Reading a mixed surface: side-chain choices against a nucleotidyltransferase domain

The site on this target poses a mixed chemical problem. Arginines and lysines lie close to acidic residues, and between them are greasy patches built from residues such as Phe34, Ile63, Met64 and Val82. A binder must decide, position by position, where to offer charge, where to offer oil, and how large each side chain should be. The target is the polymerase beta nucleotidyltransferase domain-containing protein of Janthinobacterium svalbardensis. The binder is a 71-residue miniprotein with three helices. Structures and binding effects here are all computed, not measured.

Target sequence: MLVNLHKISPLPDEAIEFLEDLSQRDSVETLIIFGSRACGDYEKYSDIDLAVIASSFVKEDWIMLRAKATYDVRVFFRISIVNFLSNPIRLQKRIYENGEIVYEKSKKAIG
Starting binder, the first template: NEDEEDEDDREYIRRERRDDARYLQKLLEEKFGMKDIVSDAELLAAIRRIMVEYGFKDFLEAIDFILRPPQ

The two are predicted to dock like this:
């Protein structure tokens, strides 16, 4: 379930659908919206910067995800996918500091 | 210097896109003999050629086919 959407610039319905579909994958751990939409400095059709934490994704998973964001989303702007964990710690910190978490996988209770 | 750090951060983000392109170019050359793919426009044209030749309905199916391991 997506969270904190009220804290960022409004997303088009197609972007929300993309995020919901992505969050349903068990391998996706965290989604962070960052850049202009997260810090209130936005235009209606600005690119959506999305950092994805998915430690089990292999190279082909990232290529397909970025391709889907480019070619399957039917909006007037782009969703830019960032592999959070492959980036240096400095960039990771800036994404957390300037971004907003919109999905975080819950820890499973141990039964 | 924060402005220099911002430019470095954006370069790391752009690097991911270039890595995807290089990987696809490599596979197109190795699997389909398509050489001299240098620009993004040439890469897109090559993927479209695969899409048309194999009858895929969109780029995503063609890219998935290019990425599959050989039989």
């Amino acid at each position: 379930m997506l969270v904190n959407l009220h804290k960022i610039s409004p997303l088009p319905d197609e972007a929300i659908e993309f995020l919901e579909d992505l969050s349903q994958r068990d391998s996706v751990e965290t989604l962070i919206i960052f850049g202009s939409r997260a810090c209130g400095d936005y235009e209606k059709y600005s690119d959506i910067d999305l950092a994805v934490i998915a430690s089990s994704f292999v190279k082909e998973d990232w290529i397909m995800l970025r391709a889907k964001a480019t070619y399957d989303v039917r909006v007037f702007f782009r969703i830019s996918i960032v592999n959070f964990l492959s980036n240096p710690i400095r960039l990771q910190k800036r994404i957390y500091e300037n971004g907003e978490i919109v999905y975080e996988k819950s820890k499973k209770a141990i039964g | 210097n924060e402005d220099e750090e911002d430019e470095d951060d954006r370069e790391y983000i752009r690097r991911e896109r270039r890595d995807d392109a290089r990987y696809l170019q490599k596979l197109l050359e190795e699997k389909f003999g398509m050489k001299d793919i240098v620009s993004d426009a040439e890469l897109l044209a090559a993927i479209r050629r695969i899409m048309v030749e194999y009858g895929f309905k969109d780029f995503l199916e063609a890219i998935d086919f290019i990425l599959r391991p050989p039989q």

Each variant below is compared with the template, meaning the best design so far. Its edits are kept only if it is predicted to beat that template.

Problem: If p.Asp6Tyr and p.Asp9Leu were made together, in the binder's leading loop and at the start of helix 1, would binding to the target suffer?

Solution: No, binding is predicted to improve, and both edits enter the template. Asp6 paired with target Arg94, and Asp9 with target Arg90 and Arg94. Tyr6 now makes only light contact with Gly35 and Arg94, while Leu9 lies against Phe34, Leu91 and Ile95. A likely reason is that an apolar side chain suits that greasy patch, though the pair was not separated.

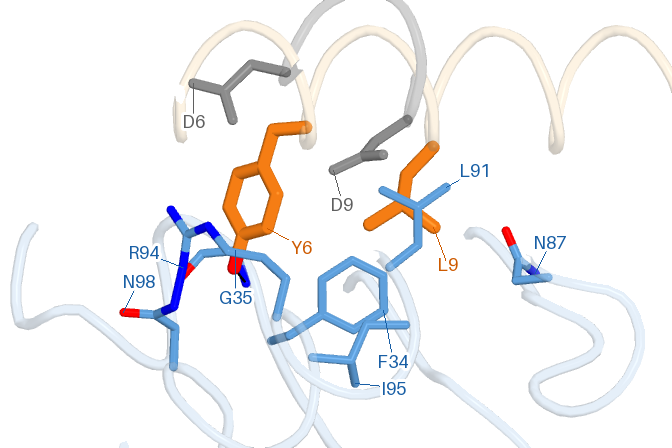
Close-up of p.Asp6Tyr and p.Asp9Leu, old side chains gray and new ones orange, with target residues including Phe34, Leu91, Arg94 and Ile95 in blue. Each close-up shows one of several predicted models, with close polar atoms joined by dashes; the text goes by what most predictions agree on, which may be fewer bonds.

Problem: If you can, please tell me: with p.Tyr12Leu and p.Tyr23Met, both in helix 1, does the binder become less sticky toward the target?

Solution: Yes, it is predicted to be less sticky, so the template stands. Leu12 keeps the template's contact with target Asn87 but loses Pro88. Tyr23 packed against Lys59, Glu60 and Ile63 and hydrogen-bonded to Glu60; Met23 keeps only Lys59 and Ile63. Methionine has no hydroxyl, which may explain part of the loss.

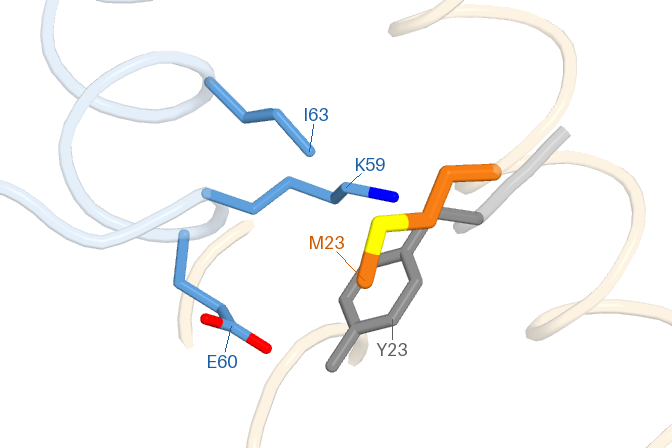
Close-up of p.Tyr23Met beside target Lys59, Glu60 and Ile63.

Problem: Tell me plainly whether p.Glu2Asp, in the leading loop, and p.Asp20Phe, in helix 1, help or harm the binder's binding.

Solution: They harm it, and the predicted drop is large; neither is kept. Asp20 formed a salt bridge with target Arg66. Phe20 touches more of the surface, reaching Ile63, Arg66, Ala67 and Tyr71, but cannot answer the arginine's charge, a plausible cause. Asp2 also loses Glu2's contact with Arg94, and Tyr23 loses its contacts with Glu60.

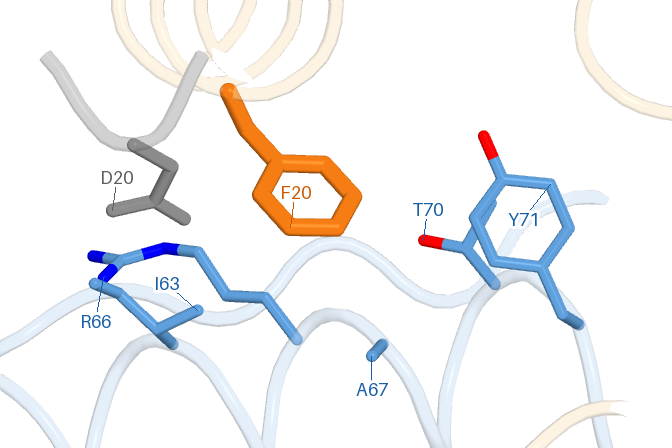
Close-up of p.Asp20Phe with target Ile63, Arg66, Ala67, Thr70 and Tyr71.

Problem: If p.Tyr6Trp, in the loop, and p.Tyr12Arg, in helix 1, were made, would binding to the target suffer?

Solution: No, it is predicted to hold steady, and the template is unchanged. Trp6 gains packing on target Phe34, Leu91, Arg94 and Ile95. Arg12 gives up packing on Asn87 and Pro88 for a hydrogen bond to Asn87. Elsewhere, Asp8 loses its salt bridge with Arg90 and Leu9 its contact with Ile95, so gains and losses may roughly cancel.

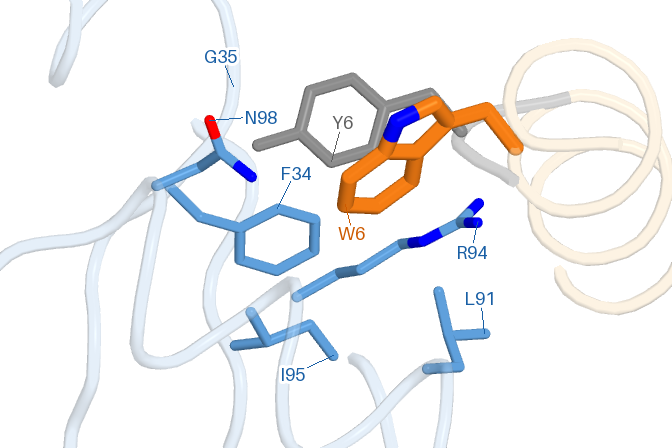
Close-up of p.Tyr6Trp with target residues including Phe34, Leu91, Arg94 and Ile95.

Problem: If you can, please tell me: with p.Glu2Ser, in the loop, and p.Leu44Asp, in helix 2, does the binder become less sticky toward the target?

Solution: No, the prediction is that it stays about equally sticky; the template remains. Ser2 touches target Arg94 more lightly than Glu2 did. Asp44, like Leu44 before it, only grazes Tyr71. Both positions seem to lie at the margin of the interface, where there is little to lose.

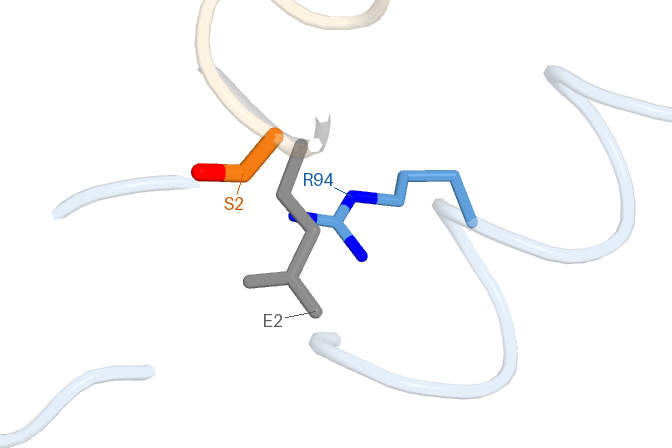
Close-up of p.Glu2Ser beside target Arg94.

Problem: Tell me plainly whether p.Phe59Trp and p.Ile63Met, both in helix 3, help or harm the binder's binding.

Solution: They are predicted to harm it, and the template is retained. Yet the local contacts look richer: Phe59 packed on target Tyr71, while Trp59 also meets Ala67 and Asp72 and hydrogen-bonds to Asp72. Met63 still packs on target Met64. Away from the edits, Glu16 loses its hydrogen bond to Ser86 and Tyr23 its contacts with Glu60. Those losses may matter, but the contacts do not settle it.

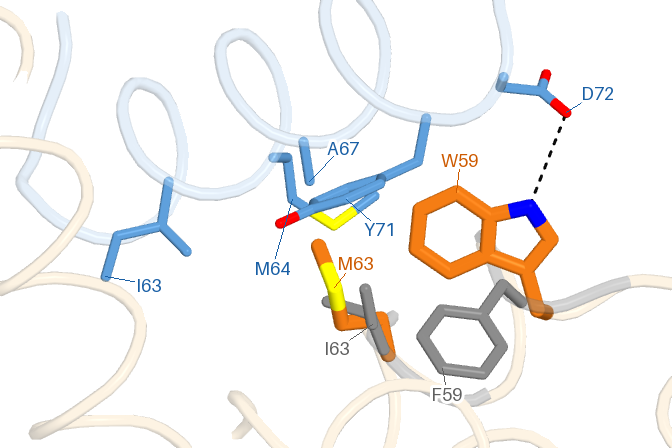
Close-up of p.Phe59Trp and p.Ile63Met with target Ile63, Met64, Ala67, Tyr71 and Asp72.

Problem: If p.Tyr12Ile and p.Glu16His, in helix 1, and p.Asp58Thr, in the loop before helix 3, were made, would binding to the target suffer?

Solution: No, binding is expected to improve, and all three edits join the template. Ile12 touches target Asn87 and Leu91 only lightly, where Tyr12 packed on Asn87 and Pro88. His16 packs on Arg66 but gives up Glu16's salt bridge there and its hydrogen bond to Ser86. Asp58 sat near Asp72, and neutral Thr58 removes that clash of like charges, which may help. The credit cannot be divided among the three.

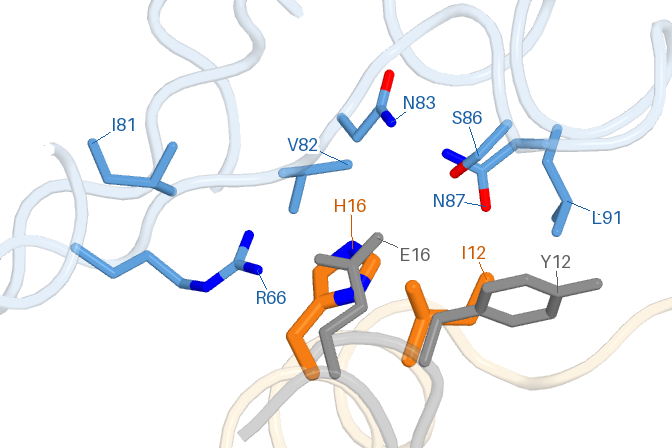
Close-up of p.Tyr12Ile and p.Glu16His with target residues including Arg66, Ser86, Asn87 and Leu91.

Problem: If you can, please tell me: with p.Leu9Val, in helix 1, and p.Phe59Tyr and p.Asp64Asn, in helix 3, does the binder become less sticky toward the target?

Solution: No, it is modelled as equally sticky, and the template does not change. Val9 keeps Leu9's contact with target Phe34 but loses Ile95. Tyr59 still packs on Tyr71, and Asn64 on Met64. The replacements resemble the originals in size, which may be why little changes.

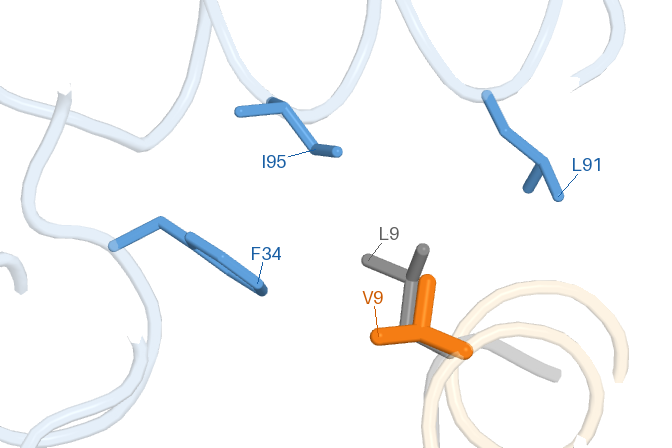
Close-up of p.Leu9Val with target Phe34, Leu91 and Ile95.

Problem: Tell me plainly whether p.Asn1Ser, at the start of the chain, p.Leu44Gln, in helix 2, and p.Phe59Tyr, in helix 3, help or harm the binder's binding.

Solution: Neither, really, by prediction; the template carries on as before. Residue 1 has no lasting contact with either side chain. Gln44 touches target Tyr71 more lightly than Leu44 did, while Tyr59 keeps its packing there. An aromatic ring at 59 is preserved, which probably helps hold things level.

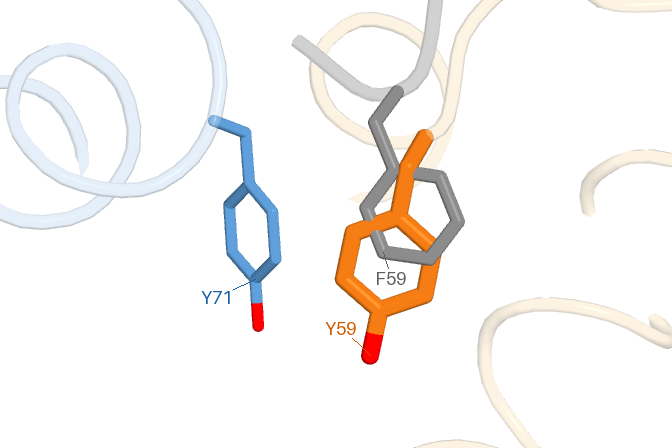
Close-up of p.Phe59Tyr beside target Tyr71.

Problem: If p.Glu4Pro, in the leading loop, and p.Val38Glu, in the loop after helix 1, were made, would binding to the target suffer?

Solution: No, it is predicted to hold steady, and neither edit is adopted. Both positions lack steady contact with the target before and after, so there is little for them to change. The one shift is a new hydrogen bond from His16 to target Arg66.

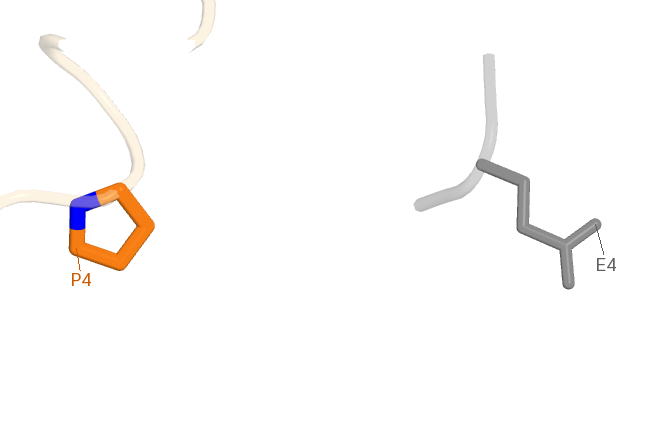
Close-up of p.Glu4Pro, the old binder laid onto the new pose, with no target residue close enough to be drawn.

Problem: If you can, please tell me: with p.Tyr23Trp, in helix 1, and p.Ile63Gln and p.Asp64Glu, in helix 3, does the binder become less sticky toward the target?

Solution: Yes, far less sticky by prediction, so the template is untouched. In it, Tyr23 packs on target Lys59, Glu60 and Ile63 and hydrogen-bonds to Glu60; Ile63 packs on Ala67 and Tyr71; Asp64 packs on Met64. The variant yields no reliable placement, so its new contacts cannot be read. Polar Gln63 may suit its greasy surroundings poorly, but no single edit can be blamed.

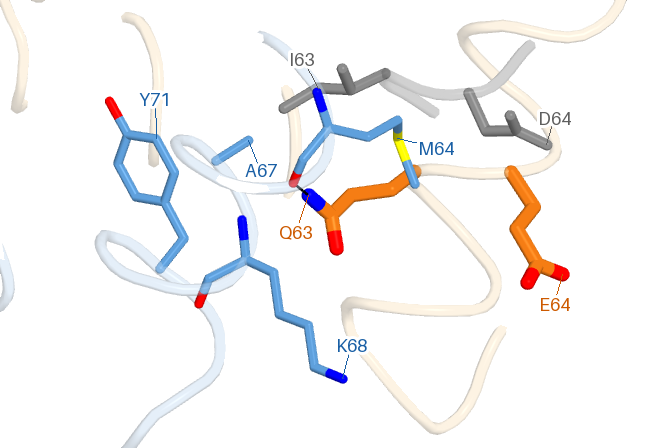
Close-up of p.Ile63Gln and p.Asp64Glu with target Met64, Ala67, Lys68 and Tyr71.

Problem: Tell me plainly whether p.Ile13Val, in helix 1, and p.Phe59Asp and p.Asp64Phe, in helix 3, help or harm the binder's binding.

Solution: They harm it, with a large predicted loss, and none is kept. Val13 still packs on target Ser80 but no longer on Val82. Asp59 still touches Tyr71, and Phe64 still touches Met64. Swapping an aromatic ring for a charge against Tyr71 is one possible cause, though the contacts alone do not account for so big a fall.

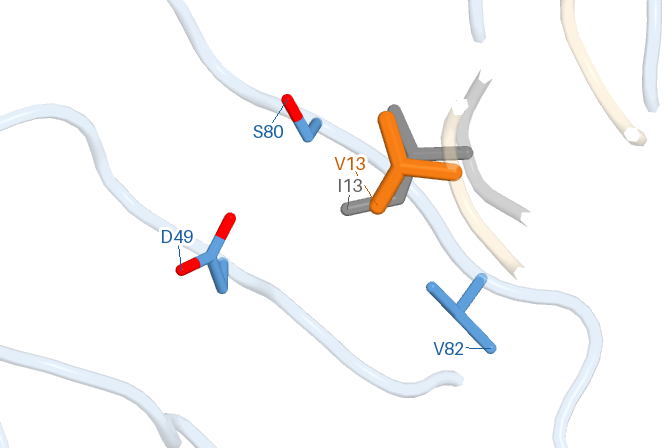
Close-up of p.Ile13Val with target Asp49, Ser80 and Val82.

Problem: If p.Ile13Val, p.Tyr23Asp and p.Leu24Phe, all in helix 1, were made, would binding to the target suffer?

Solution: Yes, it is predicted to suffer badly, and the template holds. There, Ile13 packs on target Ser80 and Val82, Tyr23 on Lys59, Glu60 and Ile63, and Leu24 on Ile63. The model finds no dependable arrangement for the variant. Asp23 would bring a negative charge toward Glu60, which may contribute, but the three edits are not separated.

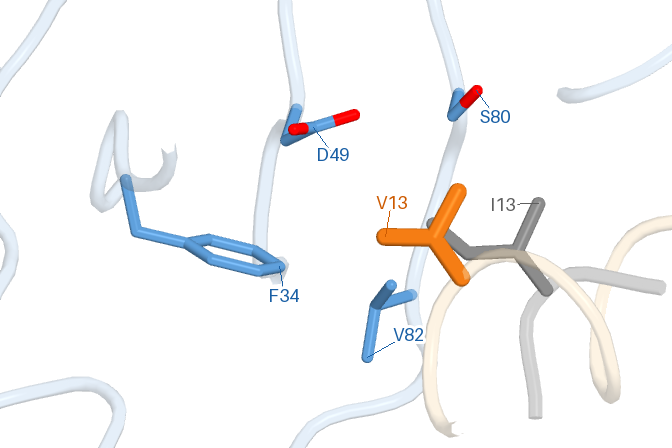
Close-up of p.Ile13Val with target Phe34, Asp49, Ser80 and Val82.

Problem: If you can, please tell me: with p.Tyr6Ile, in the loop, and p.Leu67Lys, in helix 3, does the binder become less sticky toward the target?

Solution: Yes, much less sticky by prediction, and neither edit goes forward. Tyr6 has no steady contact in the current template, whereas Leu67 packs on target Glu60, Ile63 and Met64. The variant's pose is too uncertain to interpret. Suspicion leans toward Lys67, since a charged side chain is a poor match for Ile63 and Met64, but that remains an inference.

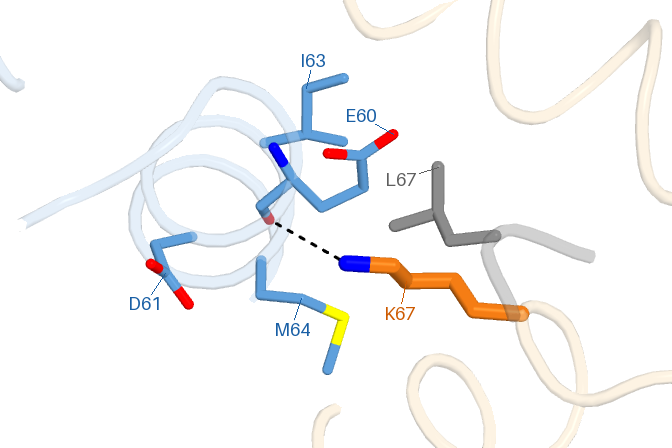
Close-up of p.Leu67Lys with target Glu60, Asp61, Ile63 and Met64.

Problem: Tell me plainly whether p.Tyr6Leu, in the loop, p.Leu24Phe, in helix 1, and p.Ile63Tyr, in helix 3, help or harm the binder's binding.

Solution: They harm it severely, according to the prediction, and the template stays. Residue 6 makes no steady contact either way. Phe24 loses Leu24's packing on target Ile63. Tyr63 meets target Ile63 and Ala67 but gives up Tyr71. The bulkier rings at 24 and 63 may simply fit less well.

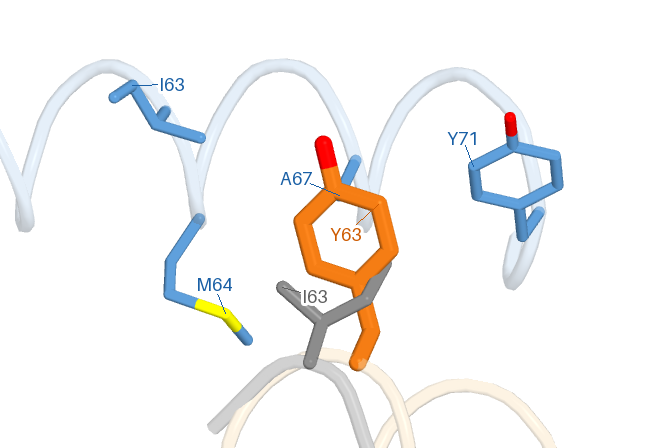
Close-up of p.Ile63Tyr with target Ile63, Met64, Ala67 and Tyr71.

Problem: If p.Glu5Met, in the loop, and p.Ile13Glu and p.Leu24Val, in helix 1, were made, would binding to the target suffer?

Solution: Yes, it is predicted to suffer, and the edits are dropped. Met5 gains packing on target Leu91 and Arg94, and Glu13 gains a salt bridge with Arg78. But Glu13 loses Val82, and Val24 only brushes Ile63. Tyr23 also stops packing on Glu60, and binder Ile63 on Ala67. The lost apolar contact may outweigh the new charge pair.

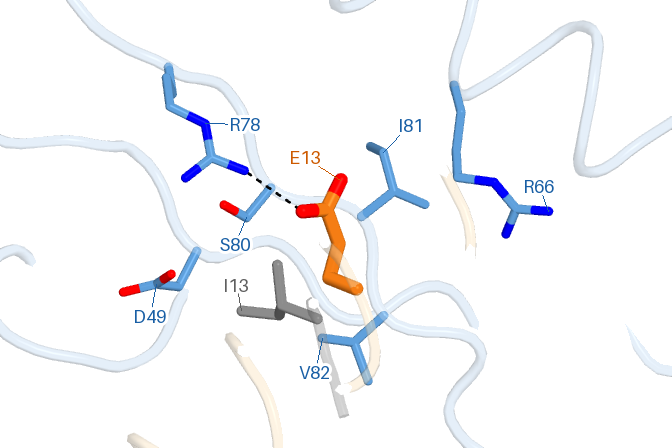
Close-up of p.Ile13Glu with target Asp49, Arg66, Arg78, Ser80, Ile81 and Val82.

The best design overall is therefore the template carrying Tyr6, Leu9, Ile12, His16 and Thr58. It is predicted to bind far better than the starting binder.

Final binder: NEDEEYEDLREIIRRHRRDDARYLQKLLEEKFGMKDIVSDAELLAAIRRIMVEYGFKTFLEAIDFILRPPQ

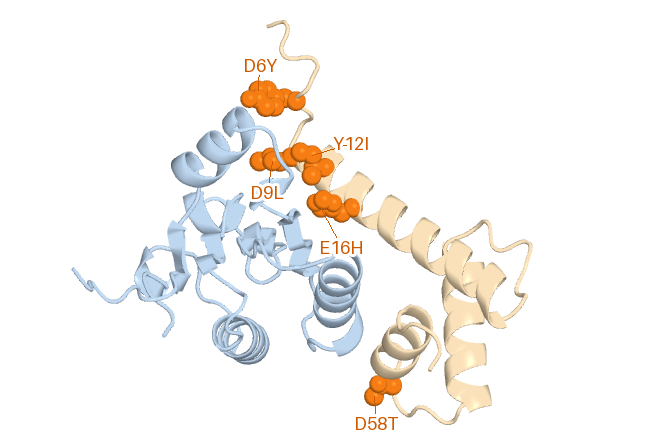
The whole final complex, target pale blue and binder pale orange, with side chains that differ from the start as orange spheres.

What does this target want from a binder? The predictions favor apolar side chains at three places in helix 1: Leu9 (Val is tolerated) against Phe34 and Ile95, Ile13 against Ser80 and Val82, and Leu24 against Ile63. They favor an acid at 20 to pair with Arg66, and Tyr23 for its packing and its hydrogen bond to Glu60. In helix 3, they favor an aromatic at 59, Phe or Tyr, against Tyr71, with Ile63 and Leu67 kept apolar. Leu60 also packs widely, on Met64, Ala67, Lys68 and Asp72, but was never varied.

Best avoided, on these predictions, are losing the charge at 20, replacing Tyr23, placing a charge at 13, 59 or 67, and putting bulky rings at 24 or 63. Most of these warnings come from edits made together, so they are leads rather than proofs. Positions 1, 2, 4, 38 and 44 look forgiving of the changes tried.